# Shaping a minibinder for a CheW-like domain

A tryptophan sits on a strand of the target, a CheW-like domain-containing protein from Oscillatoriales. It shares the binding site with valines, a leucine and a proline-bearing loop. The binder is a helical miniprotein of 73 residues. All structures and binding effects described here are computed, not measured.

Target sequence: MGNGEWGMGNWELGMGNWELQFNNLTMNKFLSFSLTPEVEAMLPSQQLATILSLDPTTIVPIPDMPAAVVGVSLWQGQVLWLVDLAYLLGFEPLLTPEYHQSKRSVLRVTSPGKTLGLLVHQVGQLMRFKTQQIQPPTTMITSTTGQYIKGTVRNYQDETLLIVDVEAILEGFE

Starting binder: EEYRERFEGFSLKRLEQLERIIKAMLEYYGEKAKKGNGKNAKSEKKFLKRLRKAYEFYKELREEKEAREEKAE

This is the structural model for those sequences.
């Protein structure tokens, strides 16, 4: 989110009309993707740095990490930590022995000073939704899943897409 | 533990590959930690500690698998 890098002039000028500017800025852009063949999700496109394809055999698993942390791989000469996003959210893990030899899609997400690779089933499309189309997560979402979901949207086929809270995931990783 | 069982099915070739990758990471981040300015020194040392543990873990698995394959000849 780089809000702190916006100038002092915007901060001072917007004090009285700041909420109106957020309403105009709440046309929300997402990248959609599937977590499992049955579950679709989205994340804010502004937090997506790169989509890459990764051979799971090149991931180095690190012992004594949370179960959803698959390990690390080298990307552009730097370490990229990798999380099985479906598993983190309480669904069946994406990485099973059956997928051992298949390349996997990775969503590299960022915030200031933090980066993480999220393994997903299949990358989707860029989508736009107005804030009024976003619903709060239901009470049926478990506490594990709910801490990383900040909303839902229904698509044109009346399917629910989960909006992933990338900031919460990045903050929980440390 | 559960993570150890997960890794015992790895082939000898993959264990050797993982060991090589971790060794390269240790060299790179070991040099980086020596040049550290102290601002991120704690997190870098913590990561190096995890890498050293991973290196020893995979080295042990490789040696165990080599021993089993030699006895199976």
């Amino acid at each position: 989110m780089g809000n702190g890098e916006w100038g002092m002039g915007n901060w001072e000028l917007g004090m009285g009309n700041w909420e109106l500017q957020f309403n105009n800025l709440t046309m929300n852009k997402f990248l959609s993707f599937s977590l499992t063949p049955e579950v679709e999700a989205m994340l804010p496109s502004q937090q997506l740095a790169t989509i890459l394809s990764l051979d799971p055999t090149t991931i180095v698993p690190i012992p004594d990490m949370p179960a959803a942390v698959v390990g690390v791989s080298l990307w552009q000469g730097q370490v990229l930590w990798l999380v099985d996003l479906a598993y983190l959210l309480g669904f069946e893990p994406l990485l099973t022995p059956e997928y051992h030899q298949s390349k996997r899609s990775v969503l590299r997400v960022t915030s200031p000073g933090k980066t993480l690779g999220l393994l997903v089933h299949q990358v989707g499309q860029l989508m736009r939704f107005k804030t009024q189309q976003i619903q709060p997560p239901t009470t049926m979402i478990t506490s594990t899943t709910g801490q990383y979901i900040k909303g839902t949207v229904r698509n044109y086929q009346d399917e629910t897409l989960l909006i992933v809270d990338v900031e919460a995931i990045l903050e929980g990783f440390e | 533990e559960e993570y150890r069982e997960r890794f015992e099915g790895f082939s000898l070739k993959r264990l050797e590959q993982l060991e090589r990758i971790i060794k390269a990471m240790l060299e790179y981040y070991g040099e980086k930690a020596k040049k550290g300015n102290g601002k991120n020194a704690k997190s870098e040392k913590k990561f190096l500690k995890r890498l050293r543990k991973a290196y020893e873990f995979y080295k042990e698995l490789r040696e165990e698998k080599e021993a089993r394959e030699e006895k199976a000849e």

Each candidate makes substitutions in the running best, initially the starting binder, and is compared with it.

## 1. Arg14 to Asp

Binder Arg14, in helix 2, rests against target Thr57. With Asp there, is predicted binding stronger or weaker?

Result: Much weaker. No reliable bound arrangement emerges. Aspartate may be too short to replace arginine's contact, and it also reverses the charge.

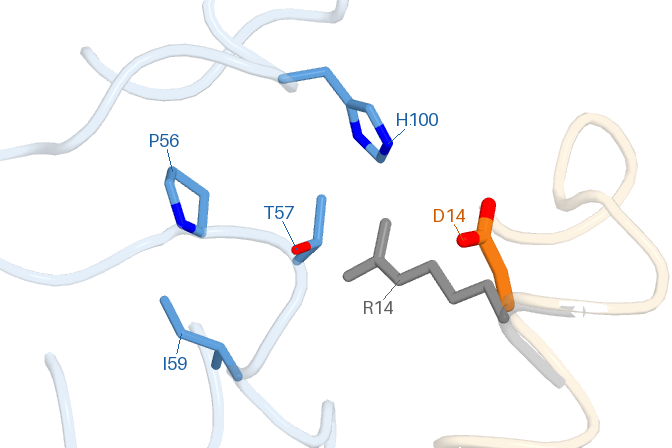
Arg14 to Asp, overlaid on the earlier pose, with the old side chain gray, the new one orange, and target Pro56, Thr57, Ile59 and His100 blue. Dashes in these pictures mark polar contacts in a single prediction; some don't hold up in repeat predictions, and the text doesn't count them.

## 2. Leu18 to Met

Binder Leu18, in helix 2, touches target Val60 and Pro61. Does Met make the binder less effective in the prediction?

Result: Yes, less effective. The binder's placement becomes uncertain. Methionine is also hydrophobic, but its flexible chain may fit this loop less snugly than branched leucine.

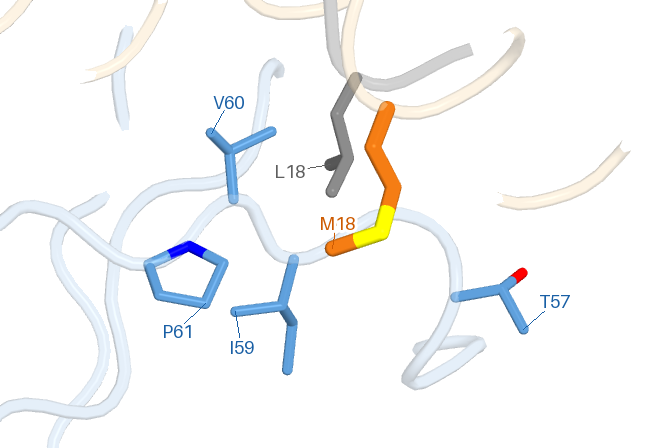
Leu18 to Met, beside target Thr57, Ile59, Val60 and Pro61.

## 3. Arg14 to Ile and Ile21 to Asn

In binder helix 2, Arg14 meets target Thr57 and Ile21 meets target Val60. With Ile14 and Asn21, is the candidate expected to keep, gain or lose binding?

Result: Likely to lose binding. The complex is too uncertain to read contacts from. Losing arginine's reach or putting a polar amide against valine could each be responsible.

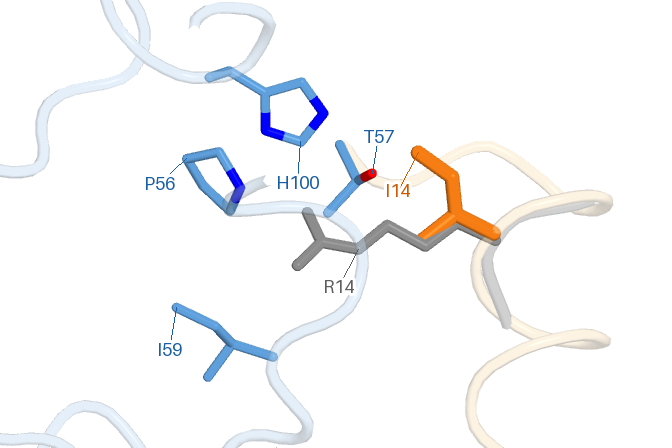
Arg14 to Ile, overlaid on the earlier pose, near target Thr57 and Ile59.

## 4. Arg14 to Glu

Glu replaces binder Arg14, the neighbor of target Thr57. Is this candidate predicted to bind worse than the running best?

Result: Yes, worse. It finds no dependable position on the target. Glutamate is longer than aspartate but equally negative, so arginine's length, positive charge or both may matter.

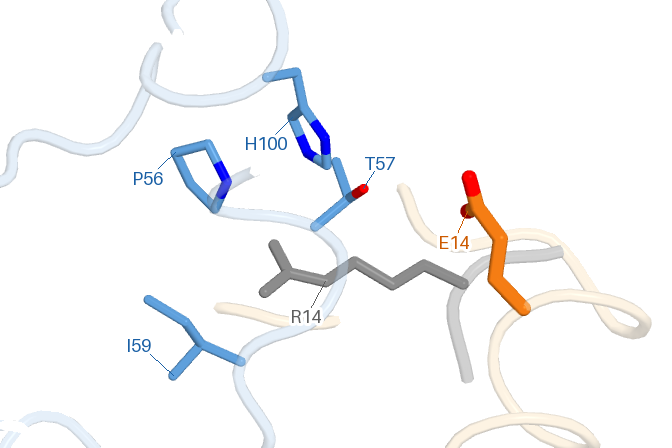
Arg14 to Glu, with target Pro56, Thr57, Ile59 and His100.

## 5. Arg14 to Asp and Ile22 to Leu

Binder Arg14 contacts target Thr57, while Ile22, further along the same helix, contacts target Val60. Do Asp14 and Leu22 together reduce computed affinity?

Result: Yes, they reduce it sharply. No trustworthy pose is found. Asp14 alone already causes a large drop, so the effect of Leu22 remains unknown.

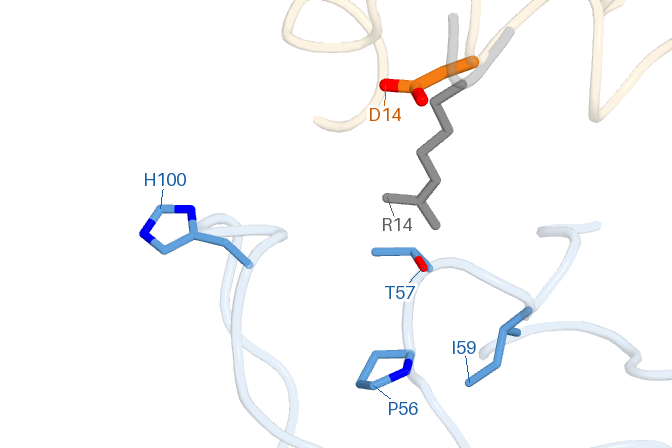
Arg14 to Asp, near target Pro56, Thr57, Ile59 and His100.

## 6. Ala54 to Met

Binder Ala54, in helix 3, lies against target Pro63. Which word fits the modelled binding with Met there: stronger or weaker?

Result: Weaker. The docking is left unresolved. Alanine probably lets the helix approach the target loop closely, leaving little room for methionine.

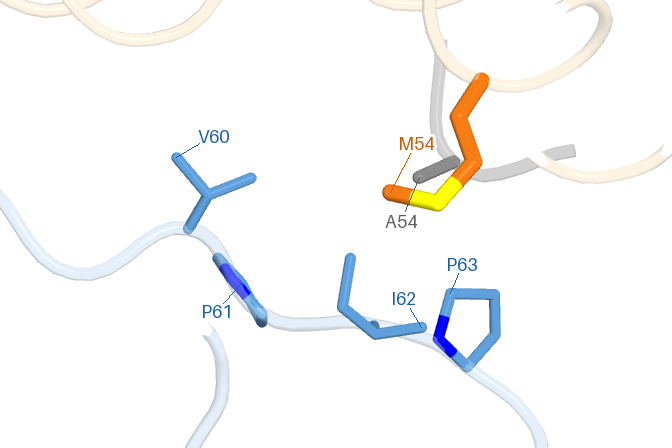
Ala54 to Met, facing target Val60, Pro61, Ile62 and Pro63.

## 7. Met25 to Val

Binder Met25, in helix 2, touches target strand residues Val72 and Leu74. Is Val predicted to render the binder less effective?

Result: No, far more effective. This candidate becomes the running best. Val25 nestles against target Val72 and Val79, and the binder shifts. Its Ile21 gains contact with target Thr58, its Tyr28 reaches target Val79, and its Tyr29 hydrogen-bonds to target Trp81. In exchange, binder Tyr3 loses its packing and backbone hydrogen bond with target Met65, and binder Leu18 leaves target Pro61. Compact valine plausibly lets the helix settle better against the hydrophobic strands.

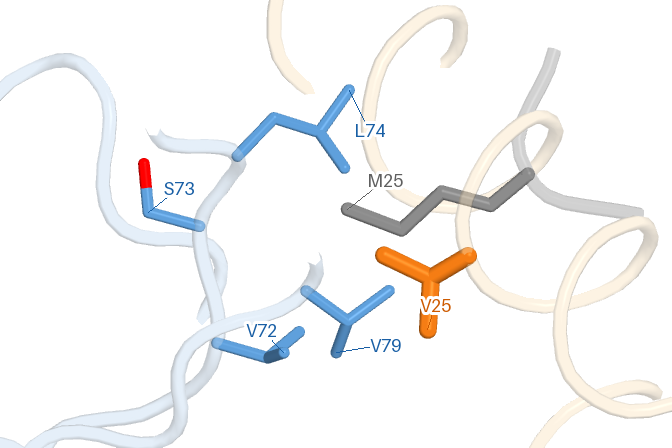
Met25 to Val, among target Val72, Ser73, Leu74 and Val79.

## 8. Tyr3 to Lys and Leu51 to Arg

Binder Tyr3, in helix 1, now touches target Pro63, and binder Leu51, in helix 3, touches target Trp81. Should we expect Lys3 and Arg51 to preserve, strengthen or weaken binding?

Result: Likely to weaken it greatly. No convincing complex forms. Both substitutions bring charge to nonpolar contacts, which is probably costly, though their effects cannot be separated.

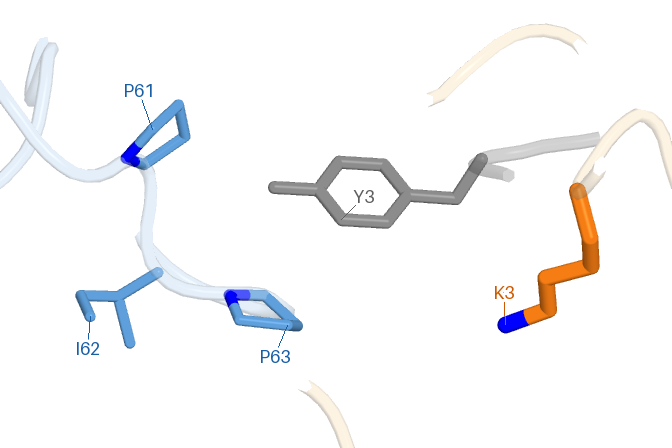
Tyr3 to Lys, overlaid on the earlier pose, beside target Pro61, Ile62 and Pro63.

## 9. Ile21 to Gln and Arg50 to Met

Binder Ile21 contacts target Thr58 and Val60, while binder Arg50, in helix 3, lies along target Ile62 and Met65. With Gln21 and Met50, is predicted binding worse than in the running best?

Result: Yes, worse. Gln21 still touches target Val60 and hydrogen-bonds to the backbone of Thr58, while Met50 retains only target Met65. The new bond may not repay the lost packing, but neither substitution is tested alone.

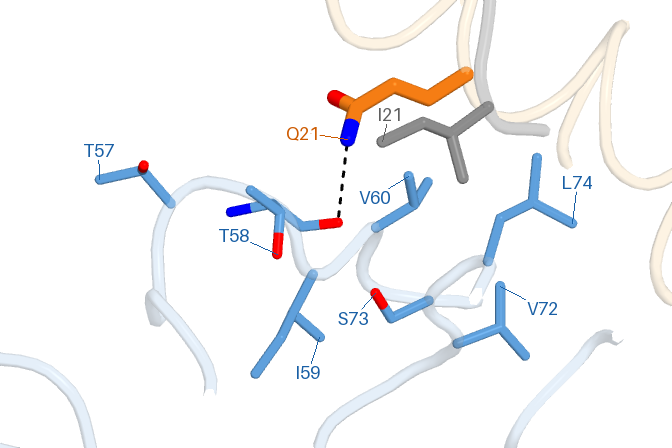
Ile21 to Gln, near target Thr58, Val60, Val72 and Leu74.

## 10. Leu51 to Met

Binder Leu51 leans on target Trp81. Does Met at this position reduce predicted affinity?

Result: Yes, by a large margin. Met51 touches target Ile62 as well as Trp81, but the binder moves. Its Leu18 and Phe47 gain target Pro61 and Val79, respectively, while its Ile21, Val25 and Tyr28 lose target Thr58, Val72 and Val79. The longer side chain may dislodge helix 2 from a favorable seat.

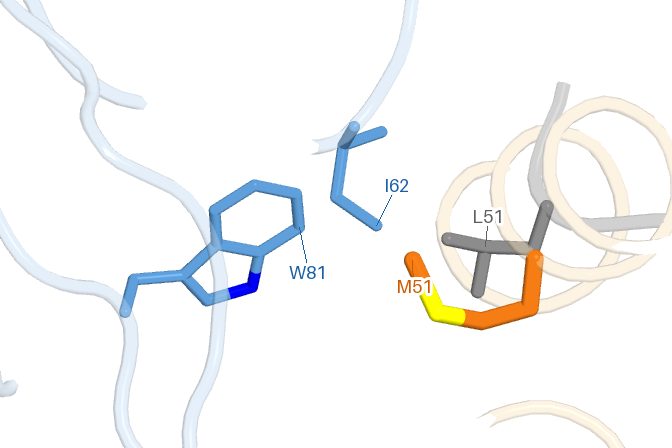
Leu51 to Met, next to target Ile62 and Trp81.

## 11. Val25 to Ser

Binder Val25 sits against target Val72 and Val79. With Ser instead, is computed binding stronger or weaker?

Result: Much weaker. The binder cannot be placed with confidence. Being smaller than methionine seems insufficient, and this patch probably needs valine's nonpolar surface too.

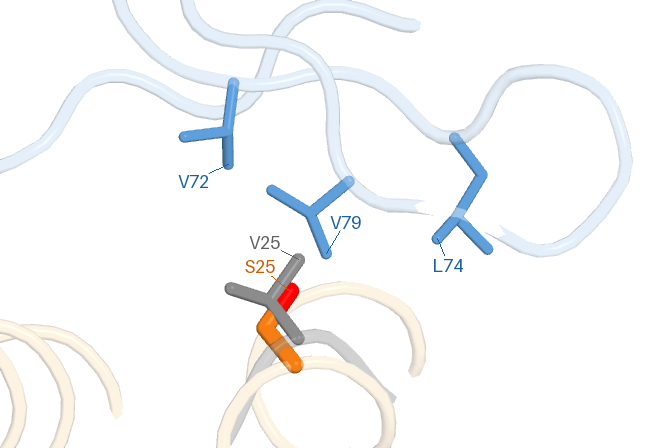
Val25 to Ser, with target Val72, Leu74 and Val79.

## 12. Ile22 to Trp

Binder Ile22 presses against target Val60. Does Trp leave the binder less effective in the model?

Result: Yes, far less effective. There is no well-defined bound pose. The bulky indole probably crowds a space that accommodates isoleucine.

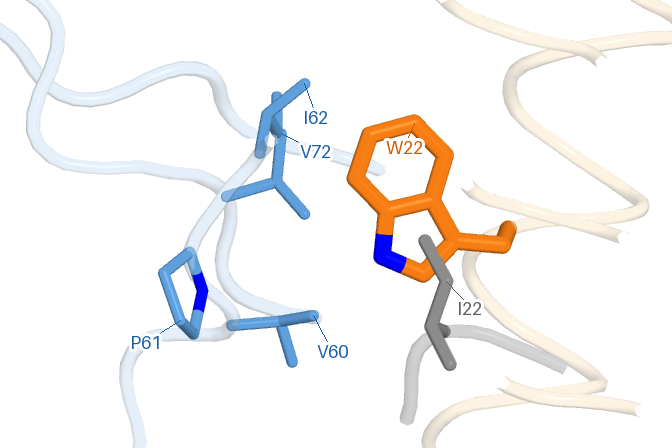
Ile22 to Trp, near target Val60, Pro61, Ile62 and Val72.

## 13. Tyr3 to Trp and Phe47 to Trp

Binder Tyr3 touches target Pro63, and binder Phe47, in helix 3, touches target Trp81. With Trp at both positions, is the candidate expected to keep, gain or lose binding?

Result: Likely to gain binding. Both substitutions join Val25 in the new running best. Trp3 spreads across target Pro61, Ile62 and Pro63, while Trp47 keeps target Trp81 and adds Phe173. The broader rings appear to cover more nonpolar surface, although the gain can be credited only to the pair.

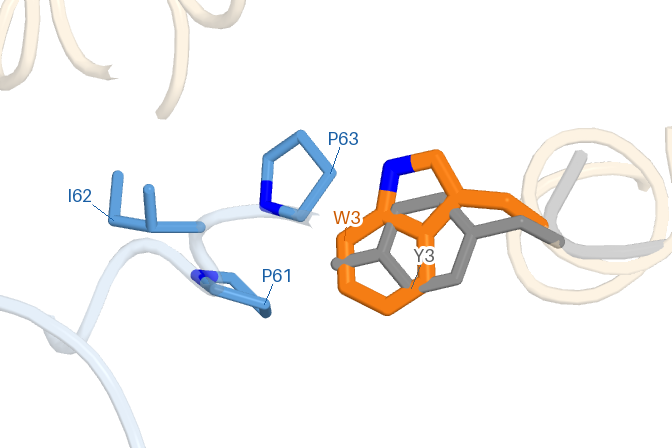
Tyr3 to Trp, alongside target Pro61, Ile62 and Pro63.

## 14. Phe7 to Tyr

Binder Phe7, in helix 1, rests on target Pro61. Is the Tyr candidate predicted to bind worse than the running best?

Result: Yes, worse. Tyr7 touches the same proline, so the contacts do not explain the loss. The added hydroxyl may be awkward to bury.

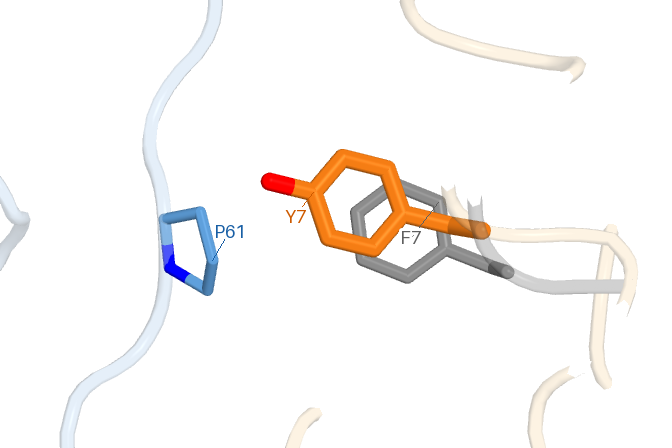
Phe7 to Tyr, beside target Pro61.

## 15. Leu18 to Val

Binder Leu18 contacts target Val60. Does shortening it to Val reduce modelled affinity?

Result: Yes, it reduces it. Val18 still reaches target Val60, though perhaps less closely. Since methionine also fares worse here, leucine's particular shape seems to matter.

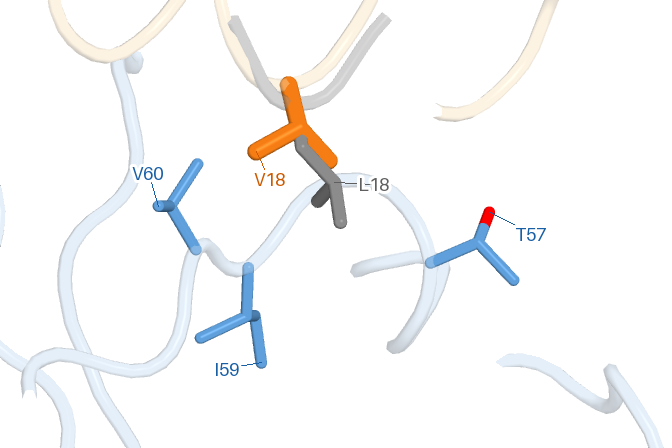
Leu18 to Val, with target Thr57, Ile59 and Val60.

## 16. Asn40 to Gln

Binder Asn40, in helix 3, hydrogen-bonds to the backbone of target Gly113. Is predicted binding stronger or weaker with Gln?

Result: Neither; about equal. The running best keeps Asn40. Gln40 loses the bond and only grazes the glycine, suggesting that this interaction contributes little.

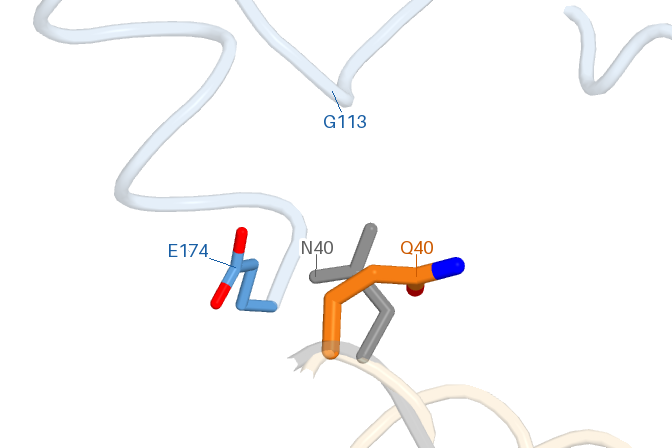
Asn40 to Gln, near target Gly113 and Glu174.

## 17. Leu18 to Val and Tyr28 to Gln

In binder helix 2, Leu18 meets target Val60, and Tyr28 covers target Gln78 and Val79. Are Val18 and Gln28 expected to make the binder less effective?

Result: Yes, far less effective. Val18 keeps its contact, while Gln28 touches target Val79 and hydrogen-bonds to the backbone of target Gly77. The drop exceeds that of Val18 alone, suggesting that the bond cannot replace tyrosine's broad ring.

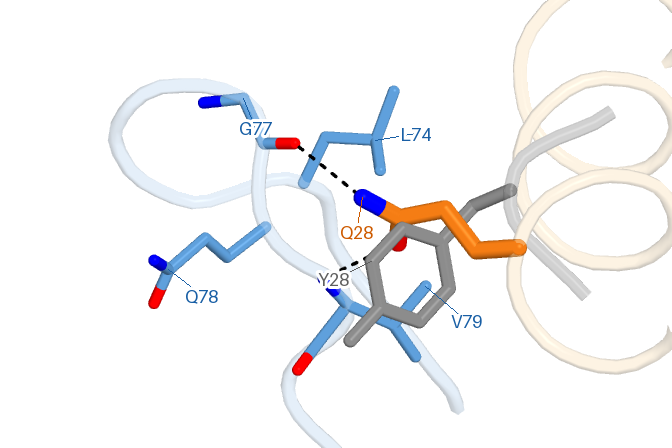
Tyr28 to Gln, among target Leu74, Gly77, Gln78 and Val79.

## 18. Glu56 to Lys

Binder Glu56, in helix 3, makes no lasting contact with the target. With Lys there, is the candidate expected to keep, gain or lose binding?

Result: Likely to keep it. Lys56 has no consistent target partner either, which probably explains why charge reversal matters so little. The substitution is not carried forward.

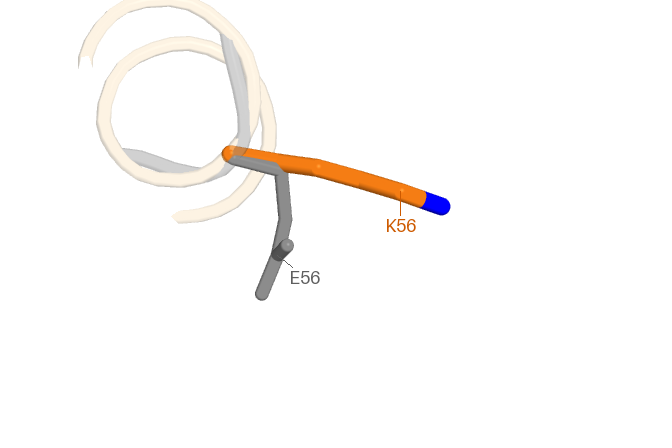
Glu56 to Lys, with no target residue near enough to draw.

## What this target wants from a binder

The overall best is candidate 13, carrying Tyr3 to Trp, Met25 to Val and Phe47 to Trp. It is predicted to bind far better than the starting binder, with a confidently modelled interface.

Final binder: EEWRERFEGFSLKRLEQLERIIKAVLEYYGEKAKKGNGKNAKSEKKWLKRLRKAYEFYKELREEKEAREEKAE

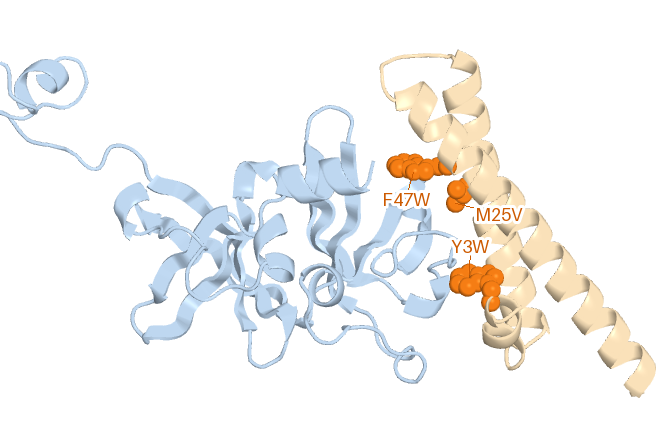
The final complex, with the target pale blue, the binder pale orange and the substituted side chains as orange spheres.

The predictions favor closely fitted nonpolar side chains along binder helix 2. Leu18, Ile21 and Ile22 surround target Val60, while compact Val25 meets target Val72, Leu74 and Val79. On the same helix, long, positive Arg14 is preferred beside target Thr57. In binder helix 3, Leu51 and small Ala54 suit the space by target Ile62.

Aromatic rings complete the modelled interface. Binder Trp3 and Phe7 cover the target's proline loop, where binder Tyr58 hydrogen-bonds to the backbone of Pro61. Binder Tyr28 and Tyr29 lie against target Val79, and binder Tyr29 and Trp47 engage target Trp81.

The predictions disfavor acidic residues at binder position 14, methionine at 18, 25, 51 or 54, tryptophan at 22, and polar or charged groups in place of hydrophobic contacts. Overall, they favor snug packing over extra hydrogen bonds.